# Mutating a nanobody against Enterobacter FlgA

The target was Enterobacter FlgA, a chaperone for formation of the P-ring of the flagellar basal body. The site lay on a set of strands and neighbouring loops, with a mixture of hydrophobic, polar and charged side chains.

Target sequence, possibly a single domain: MTQVDDVVGMTVKRRIRDRQPITKHQLDMPLLVERGQRVMMVAVQNGVEARTVGEAMKKGRKGETIKVKNQSSGKVVTAVVTERGVVQTVNDSTL

Starting nanobody: QVQLVESGGGLVQPGGSLRLSCAASRSISDIEWMGWYRQAPGKERESVASHLSGGSPDYADSVKGRFTISRDNAKNTVYLQMNSLKPEDTAVYYCTTWEKSPLTRSWGQGTQVTVSS

Structure prediction before any mutation:
Amino acid sequence: MTQVDDVVGMTVKRRIRDRQPITKHQLDMPLLVERGQRVMMVAVQNGVEARTVGEAMKKGRKGETIKVKNQSSGKVVTAVVTERGVVQTVNDSTL
Amino acid sequence: QVQLVESGGGLVQPGGSLRLSCAASRSISDIEWMGWYRQAPGKERESVASHLSGGSPDYADSVKGRFTISRDNAKNTVYLQMNSLKPEDTAVYYCTTWEKSPLTRSWGQGTQVTVSS
């Protein structure tokens, strides 16, 4: 029961989100964005990179996925913290 | 492509100060994001400071309270004021920006900072 349920639960999360949850090792990664911080949002679509300004809706460490509000459109998207003050939108999100 | 030229590095004793400059080949008033990175021998390049126009500067924990990023748009120059320097700050320091279309990252050649007795 516990074996199968644990494996299924983990598999479903990974298929749904296509990324790992935060691990204890990732908690040692540097904090690179803070809540409310203006960040550069980078998107890559069809080999083209685009950027815009967003607001981080929570703090984030390198590799962490956070919500970011696009300041031009007001749209909230999901992005990965890649550098200090920079996030990259995930494959399922566009700017 | 914008060209970035760092200067102001050198040899300094622990506790000393240096001011790094990054001169841009064109106006930085249109450049929204600027950053400083450093790389020590045998280590990965790491972010030291960044500033997105309209926001507050952001710093690595290891340099908070000691380093200050600033810019002077009239001189097309970005600065990194480094105070209370430690041997651990020894590295090549790079300034960097994002350019317009196509979105391209530009890097300077780097300037060496050595903190040693």
């Amino acid at each position: 029961m516990t074996q199968v349920d644990d494996v299924v639960g983990m598999t479903v999360k990974r298929r749904i989100r296509d990324r790992q949850p935060i691990t204890k090792h990732q908690l040692d990664m540097p904090l690179l964005v803070e809540r409310g911080q203006r960040v550069m949002m980078v998107a890559v679509q069809n080999g083209v990179e685009a950027r815009t300004v967003g607001e981080a809706m929570k703090k984030g460490r390198k590799g962490e996925t956070i919500k970011v509000k696009n300041q031009s459109s007001g749209k909230v998207v999901t992005a990965v913290v890649t550098e200090r003050g920079v996030v990259q939108t995930v494959n399922d999100s566009t700017l | 492509q914008v060209q970035l030229v760092e200067s102001g590095g050198g040899l300094v004793q622990p506790g000393g100060s240096l001011r790094l400059s990054c001169a841009a080949s064109r106006s930085i008033s249109d450049i929204e994001w600027m950053g400083w990175y450093r790389q020590a021998p045998g280590k990965e390049r790491e972010s030291v400071a960044s500033h997105l126009s309209g926001g507050s500067p952001d710093y690595a924990d290891s340099v908070k309270g000691r380093f200050t990023i600033s810019r002077d748009n009239a001189k097309n120059t970005v600065y990194l004021q480094m105070n209370s320097l430690k041997p651990e700050d020894t590295a090549v320091y790079y300034c960097t920006t994002w350019e317009k279309s196509p979105l391209t990252r530009s890097w300077g050649q780097g300037t060496q900072v050595t903190v040693s007795s």

All structures and outcomes here were computed, with mutations judged by interface scores and not by experiment. Each trial was built on, and compared with, the best design so far, called the reference. Numbering runs sequentially along each chain and follows no antibody scheme, and all mutations were in the binder. The starting design had no reliable pose on FlgA, so its residues had no assignable contacts.

## Trial 1: D58Y

D58 in CDR2 became tyrosine, exchanging a short acid for an aromatic ring. The result was a predicted loss. The variant could not be placed reliably either, so no contact explained it.

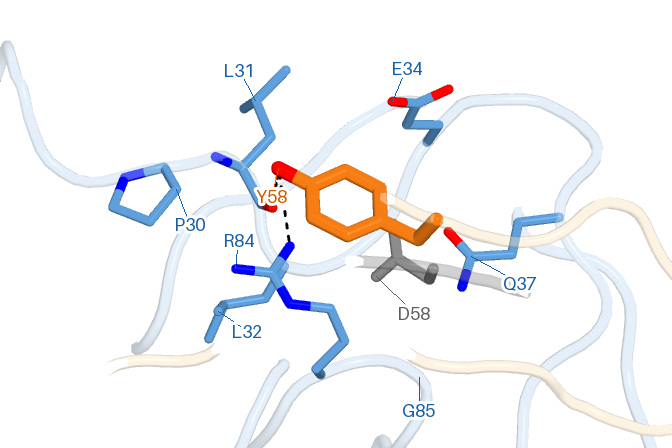
D58Y, with the old side chain in gray, the new one in orange and target residues, including L32, Q37 and R84, in blue. The close-ups each come from a single predicted structure, whose polar contacts are dashed; the text follows the consensus of the predictions, so the two can differ.

## Trial 2: K100R

In CDR3, K100 became arginine, keeping the positive charge while adding hydrogen-bond donors. This was predicted to be tolerated, and the reference stayed unchanged. Arginine alone did not settle the pose.

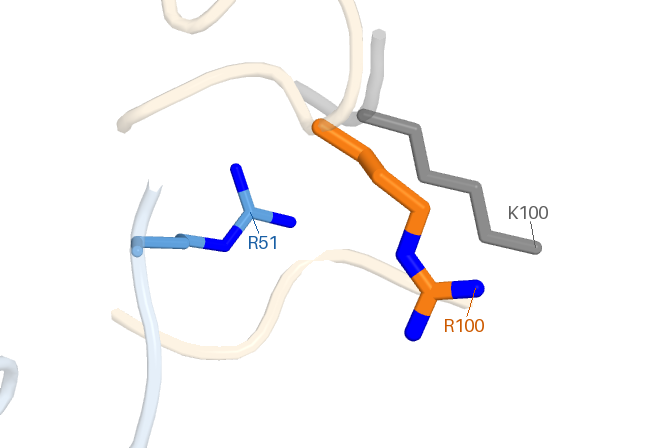
K100R beside target R51.

## Trial 3: G54L

G54 in CDR2 was given a leucine side chain. The variant was inferior by the score, and its placement remained uncertain. The loop may have needed a backbone shape that glycine adopts more easily.

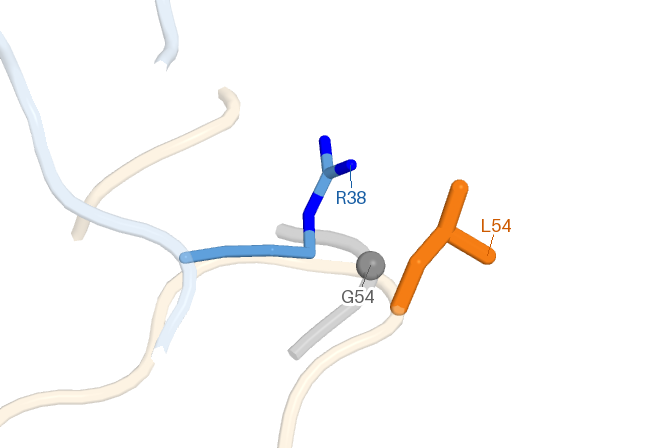
G54L with target R38.

## Trial 4: L103P

Proline, which restricts the backbone, replaced L103 in CDR3. The score was essentially unchanged, and the mutation was not kept. No dependable pose emerged, and leucine had apparently been contributing little that proline could take away.

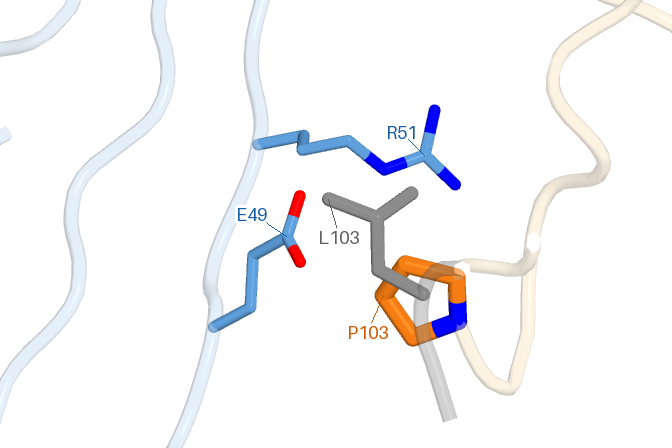
L103P with target E49 and R51, the old binder superimposed on the new pose.

## Trial 5: S50H + L52Q + W98Y

In CDR2, S50 became the larger histidine and L52 the polar glutamine, while W98 in CDR3 shrank to tyrosine. Together they were predicted to be damaging. Without a trustworthy pose or separate tests, the cause stayed open.

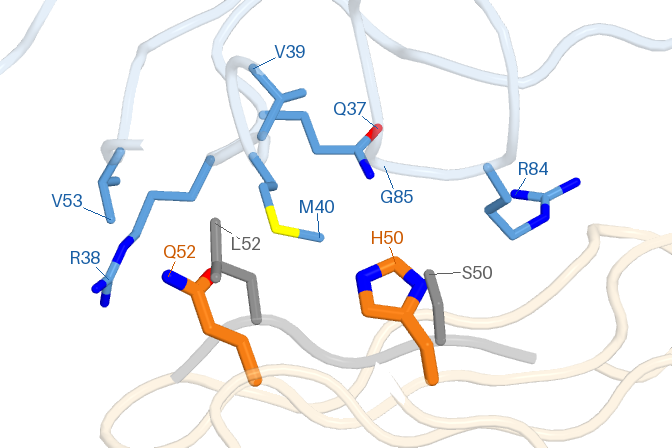
L52Q and S50H with target residues including R38, M40 and R84.

## Trial 6: G55P

G55 in CDR2 became proline, going from the most flexible residue to the most constrained. A predicted loss followed. No interface was defined, though the stiffer backbone may have suited the loop poorly.

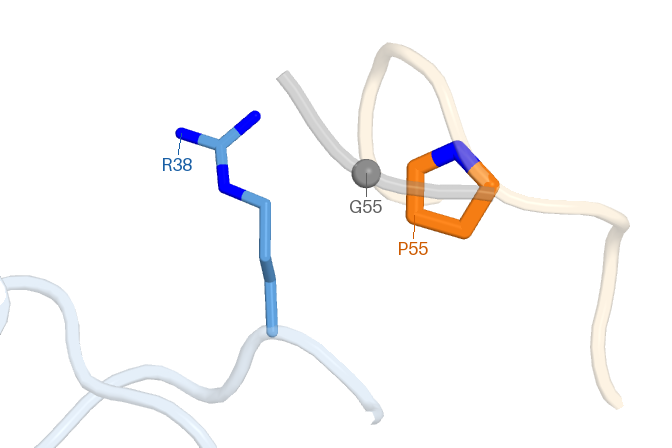
G55P near target R38.

## Trial 7: L52N + D58E + Y59Q

Within CDR2, amides replaced L52 and Y59, and D58 was lengthened to glutamate. By the score, this was inferior to the reference. Losing nonpolar surface may have mattered, but the pose was too uncertain to tell.

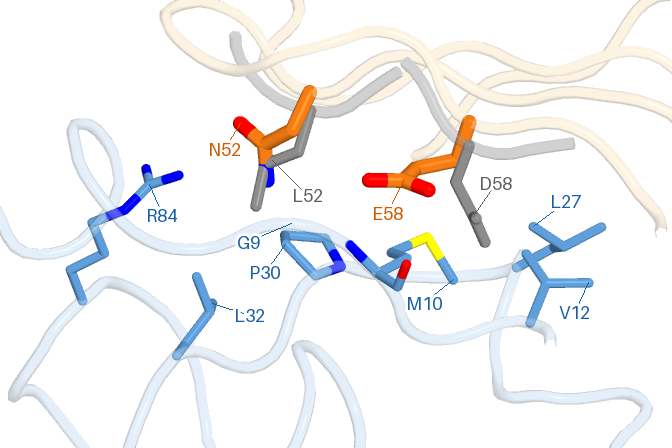
L52N and D58E with target residues including M10, L32 and R84, the old binder superimposed on the new pose.

## Trial 8: G55E

Glutamate replaced G55, adding a negative charge to CDR2. It was predicted to be damaging, and the binder still lacked a settled position. Neither proline nor glutamate had matched glycine, although that did not show glycine to be required.

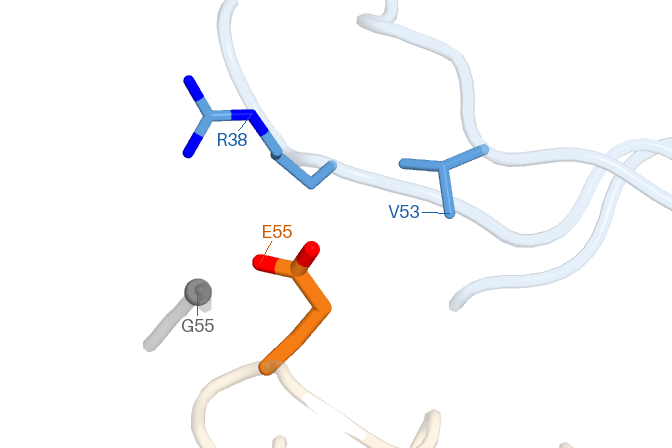
G55E with target R38 and V53.

## Trial 9: E32Y + G54D + L103R

E32 in CDR1 became aromatic, G54 in CDR2 acidic and L103 in CDR3 basic. The combination gave a predicted loss. There was again no credible interface from which to read a reason.

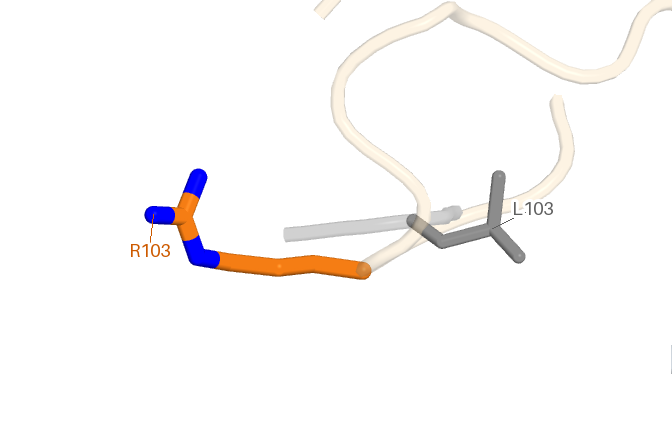
L103R, the old binder superimposed on the new pose, with no target residue close enough to draw.

## Trial 10: G55W + K100R + L103F

Aromatic rings replaced G55 in CDR2 and L103 in CDR3, and K100 became arginine. This brought a predicted gain, and all three mutations entered the reference.

The binder now had a defined pose. W55 lay against target R38, V53 and Q71, while F103 rested on target M40, V42, E49 and R51. R100 touched target R51 and formed a backbone hydrogen bond with it, despite their like charges.

Broad rings can cover both hydrophobic side chains and the carbon stems of charged ones, which probably suited this mixed surface. K100R alone had changed little, pointing toward the aromatics, but this trial could not apportion the gain.

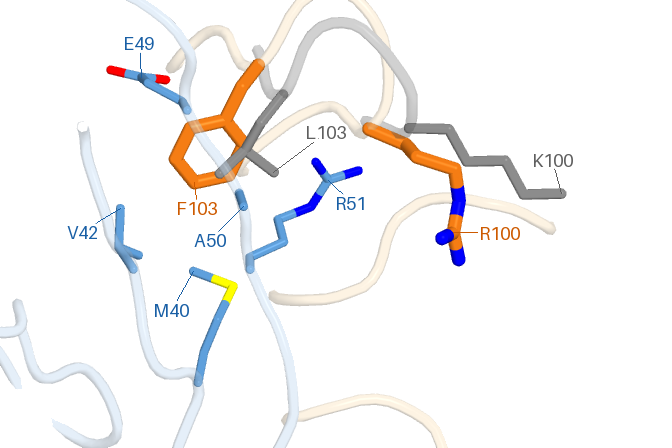
L103F and K100R with target M40, V42, E49, A50 and R51.

## Trial 11: E32W + W55S + R100W

Tryptophans replaced E32, which had formed a salt bridge with target R51, and R100, which had hydrogen-bonded to the same residue. Serine replaced W55, which had covered target R38, V53 and Q71.

The predicted loss was large, and the pose became unreliable. Removal of the salt bridge, loss of the ring at 55 or crowding around target R51 could each have contributed.

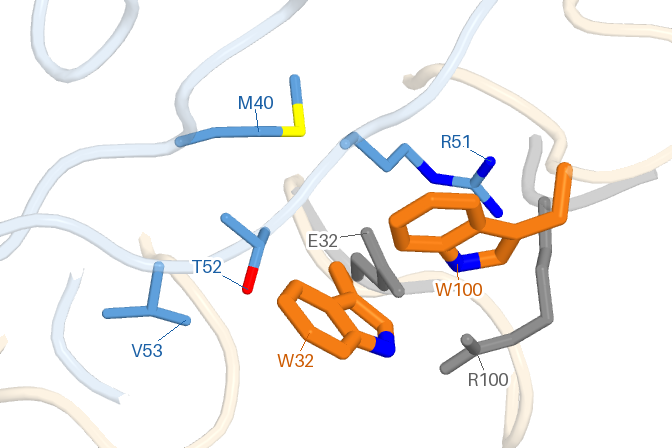
E32W and R100W superimposed on the earlier pose, with target M40, R51, T52 and V53.

## Trial 12: W98I

W98 in CDR3, which had touched target M40 and hydrogen-bonded to target E83, became isoleucine. This was predicted to be severely damaging, with no dependable pose left. Isoleucine has neither the indole's flat surface nor its NH donor, so it probably could not stand in at the interface or in supporting the loop.

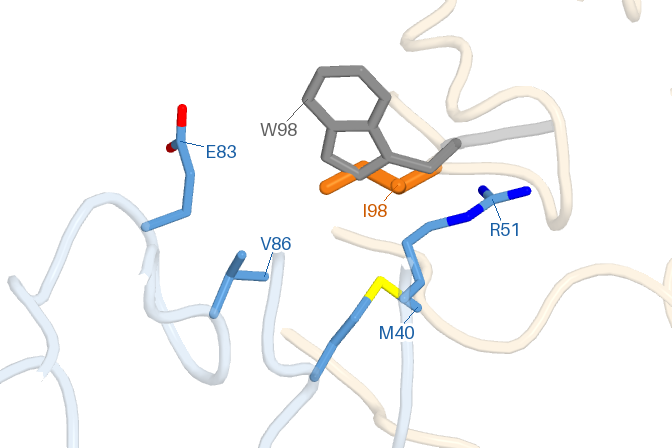
W98I with target M40, R51, E83 and V86.

## Trial 13: E32S + L52Y + Y59L

E32, the partner of target R51, became serine. L52, nestled among target R38, V39, M40 and V53, became tyrosine, and Y59, linked to target R84 by a backbone hydrogen bond, became leucine.

The variant was far inferior by the score and could no longer be placed with confidence. Plausibly tyrosine overfilled the space used by leucine, or the missing charge pair mattered, but neither was tested alone.

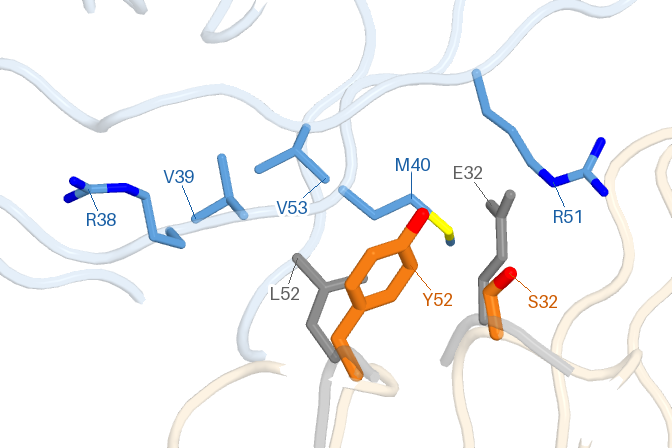
L52Y and E32S superimposed on the earlier pose, with target R38, V39, M40, R51 and V53.

## Trial 14: F103I

Isoleucine replaced F103, whose ring had spanned target M40, V42, E49 and R51. A large predicted loss resulted, and the pose was no longer defined. Hydrophobicity alone seemed insufficient here, since the shorter, branched side chain presumably lacked the ring's reach.

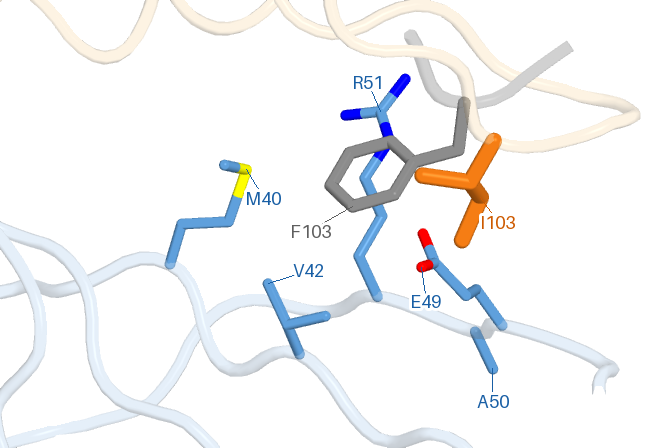
F103I with target M40, V42, E49, A50 and R51.

## Trial 15: E32Y + W33L + R100Q

E32 and R100, both in contact with target R51, became tyrosine and glutamine. Leucine replaced W33 in CDR1, which had lain against target M40, E83 and V86 and hydrogen-bonded to the backbone of target R84.

The set was predicted to be highly damaging, and no reliable pose remained. Leucine could not supply the indole's hydrogen bond, nor tyrosine the salt bridge. Every variant that replaced E32 had scored worse, but always with other mutations present.

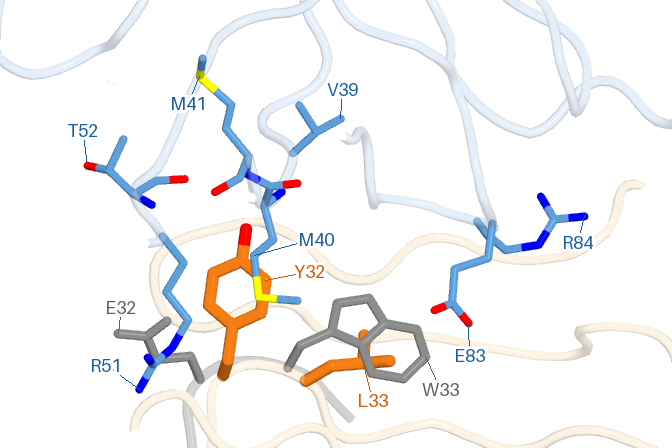
W33L and E32Y superimposed on the earlier pose, with target residues including M40, R51, E83 and R84.

## Trial 16: D58S

D58, which had touched target Q37 and formed a salt bridge with target R84, became serine. The variant was far superior by the score and became the reference.

S58 still lay against target R84, without the salt bridge or the contact with Q37, so the contacts did not explain the gain. Perhaps the charge pair had not repaid the cost of stripping water from aspartate. A preference for a small neutral residue would also fit the loss with tyrosine, though that came in the starting design.

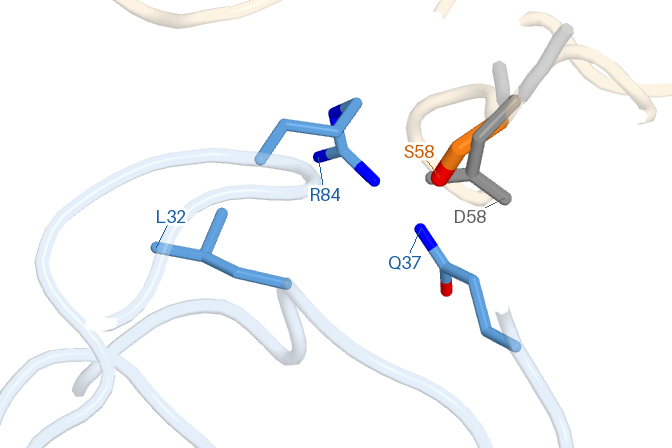
D58S with target L32, Q37 and R84.

## Trial 17: S50Y

S50 in CDR2, which had sat against target R84 and hydrogen-bonded to its backbone, became tyrosine. The outcome was a large predicted loss, and the placement became uncertain. Tyrosine carries its hydroxyl much farther out, and its ring probably did not fit where the chains approached so closely.

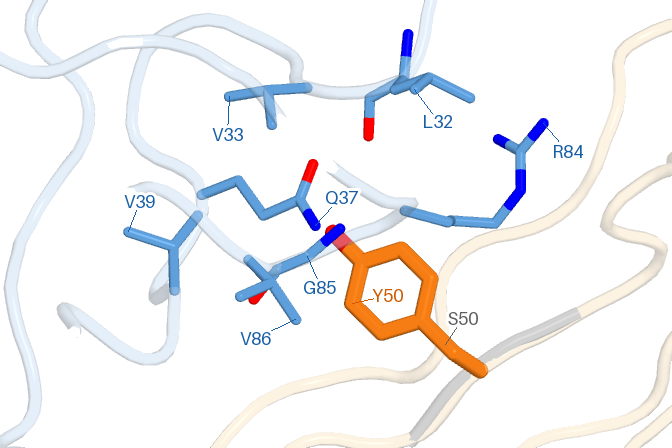
S50Y superimposed on the earlier pose, with target residues including V39, R84, G85 and V86.

## Trial 18: F103I

F103, still covering target M40, V42, E49 and R51, was changed to isoleucine in the reference carrying S58. This was predicted to be strongly damaging.

A pose was retained this time, but I103 reached only target E49. Binder W33 and W98 also lost their contacts with target E83. This supported the inference that the ring was needed to reach the patch at target M40 and V42.

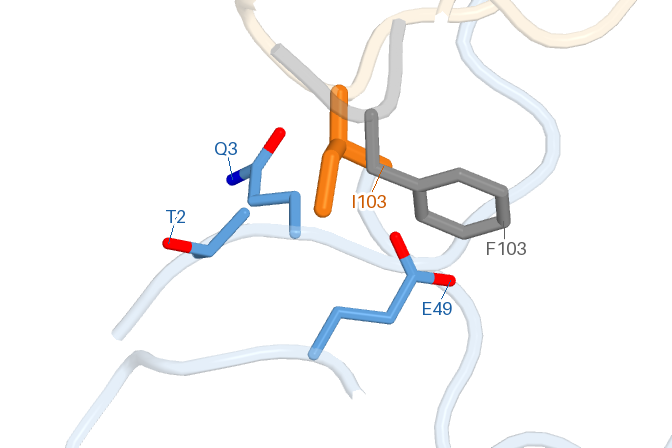
F103I with target T2, Q3 and E49, the old binder superimposed on the new pose.

## Trial 19: E99W

E99 in CDR3, which had only grazed target R51, became tryptophan. The predicted gain was large, and the mutation was kept.

W99 made no persistent contact with FlgA. The pose shifted, and binder W33 and W98 lost their contacts with target E83, so the contacts offered no direct explanation. Tryptophan may have reshaped CDR3, or removing the acid may have helped. Those same E83 contacts had disappeared in trial 18, which suggested they were not the main cause of that loss.

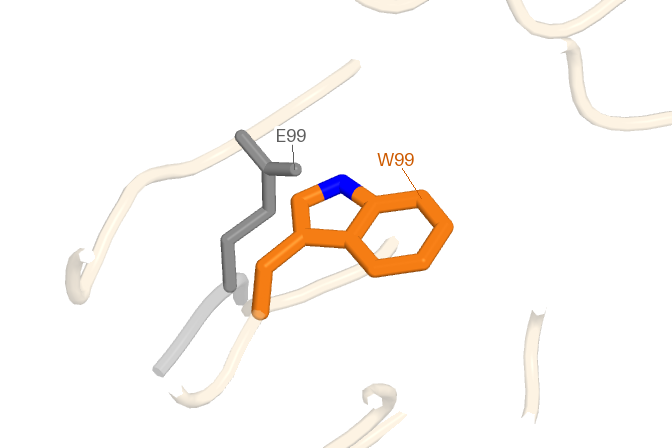
E99W, with no target residue near enough to draw.

## The final design

The best design carried G55W + D58S + E99W + K100R + L103F. It was far superior to the start by the score, and its interface was predicted with confidence.

Final sequence: QVQLVESGGGLVQPGGSLRLSCAASRSISDIEWMGWYRQAPGKERESVASHLSGWSPSYADSVKGRFTISRDNAKNTVYLQMNSLKPEDTAVYYCTTWWRSPFTRSWGQGTQVTVSS

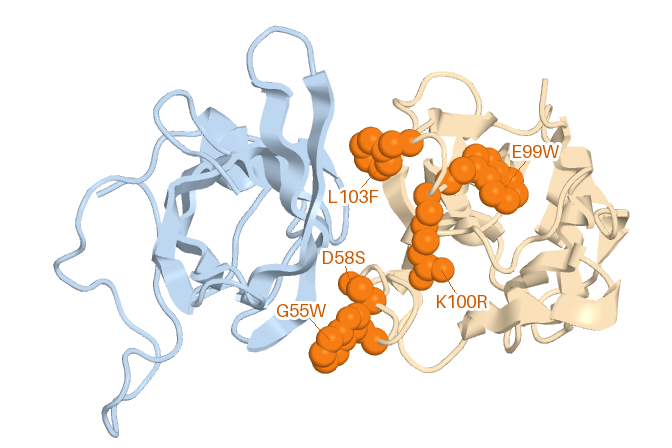
The final complex, with FlgA in pale blue, the binder in pale orange and side chains that differ from the start as orange spheres.

## What FlgA wanted from a binder

The predictions favored hydrophobic cover around target M40, supplied by binder W33, L52, W98 and F103, with W55 extending it over target R38 and V53. The evidence for aromatic rings was clearest at 98 and 103, where isoleucine alone caused large predicted losses. Support for W33, L52 and W55 came from contacts and combined mutations.

Around target R84, the predictions favored small neutral side chains, with serine at binder positions 50 and 58. Binder W33, S47, S50 and Y59 all formed hydrogen bonds with that residue, mostly involving backbone atoms. Binder E32 paired with target R51, and R100 kept a backbone hydrogen bond to it. Salt bridges also joined binder K64 to target E34 and binder R105 to target E83, though neither was tested. At 99, tryptophan was much preferred to glutamate, apparently for indirect reasons.

The predictions argued against a bulky residue at 50, against trimming the rings at 98 and 103 to isoleucine and, less certainly, against removing the acid at 32. They did not favor keeping every salt bridge, since giving up the one at 58 brought a large predicted gain.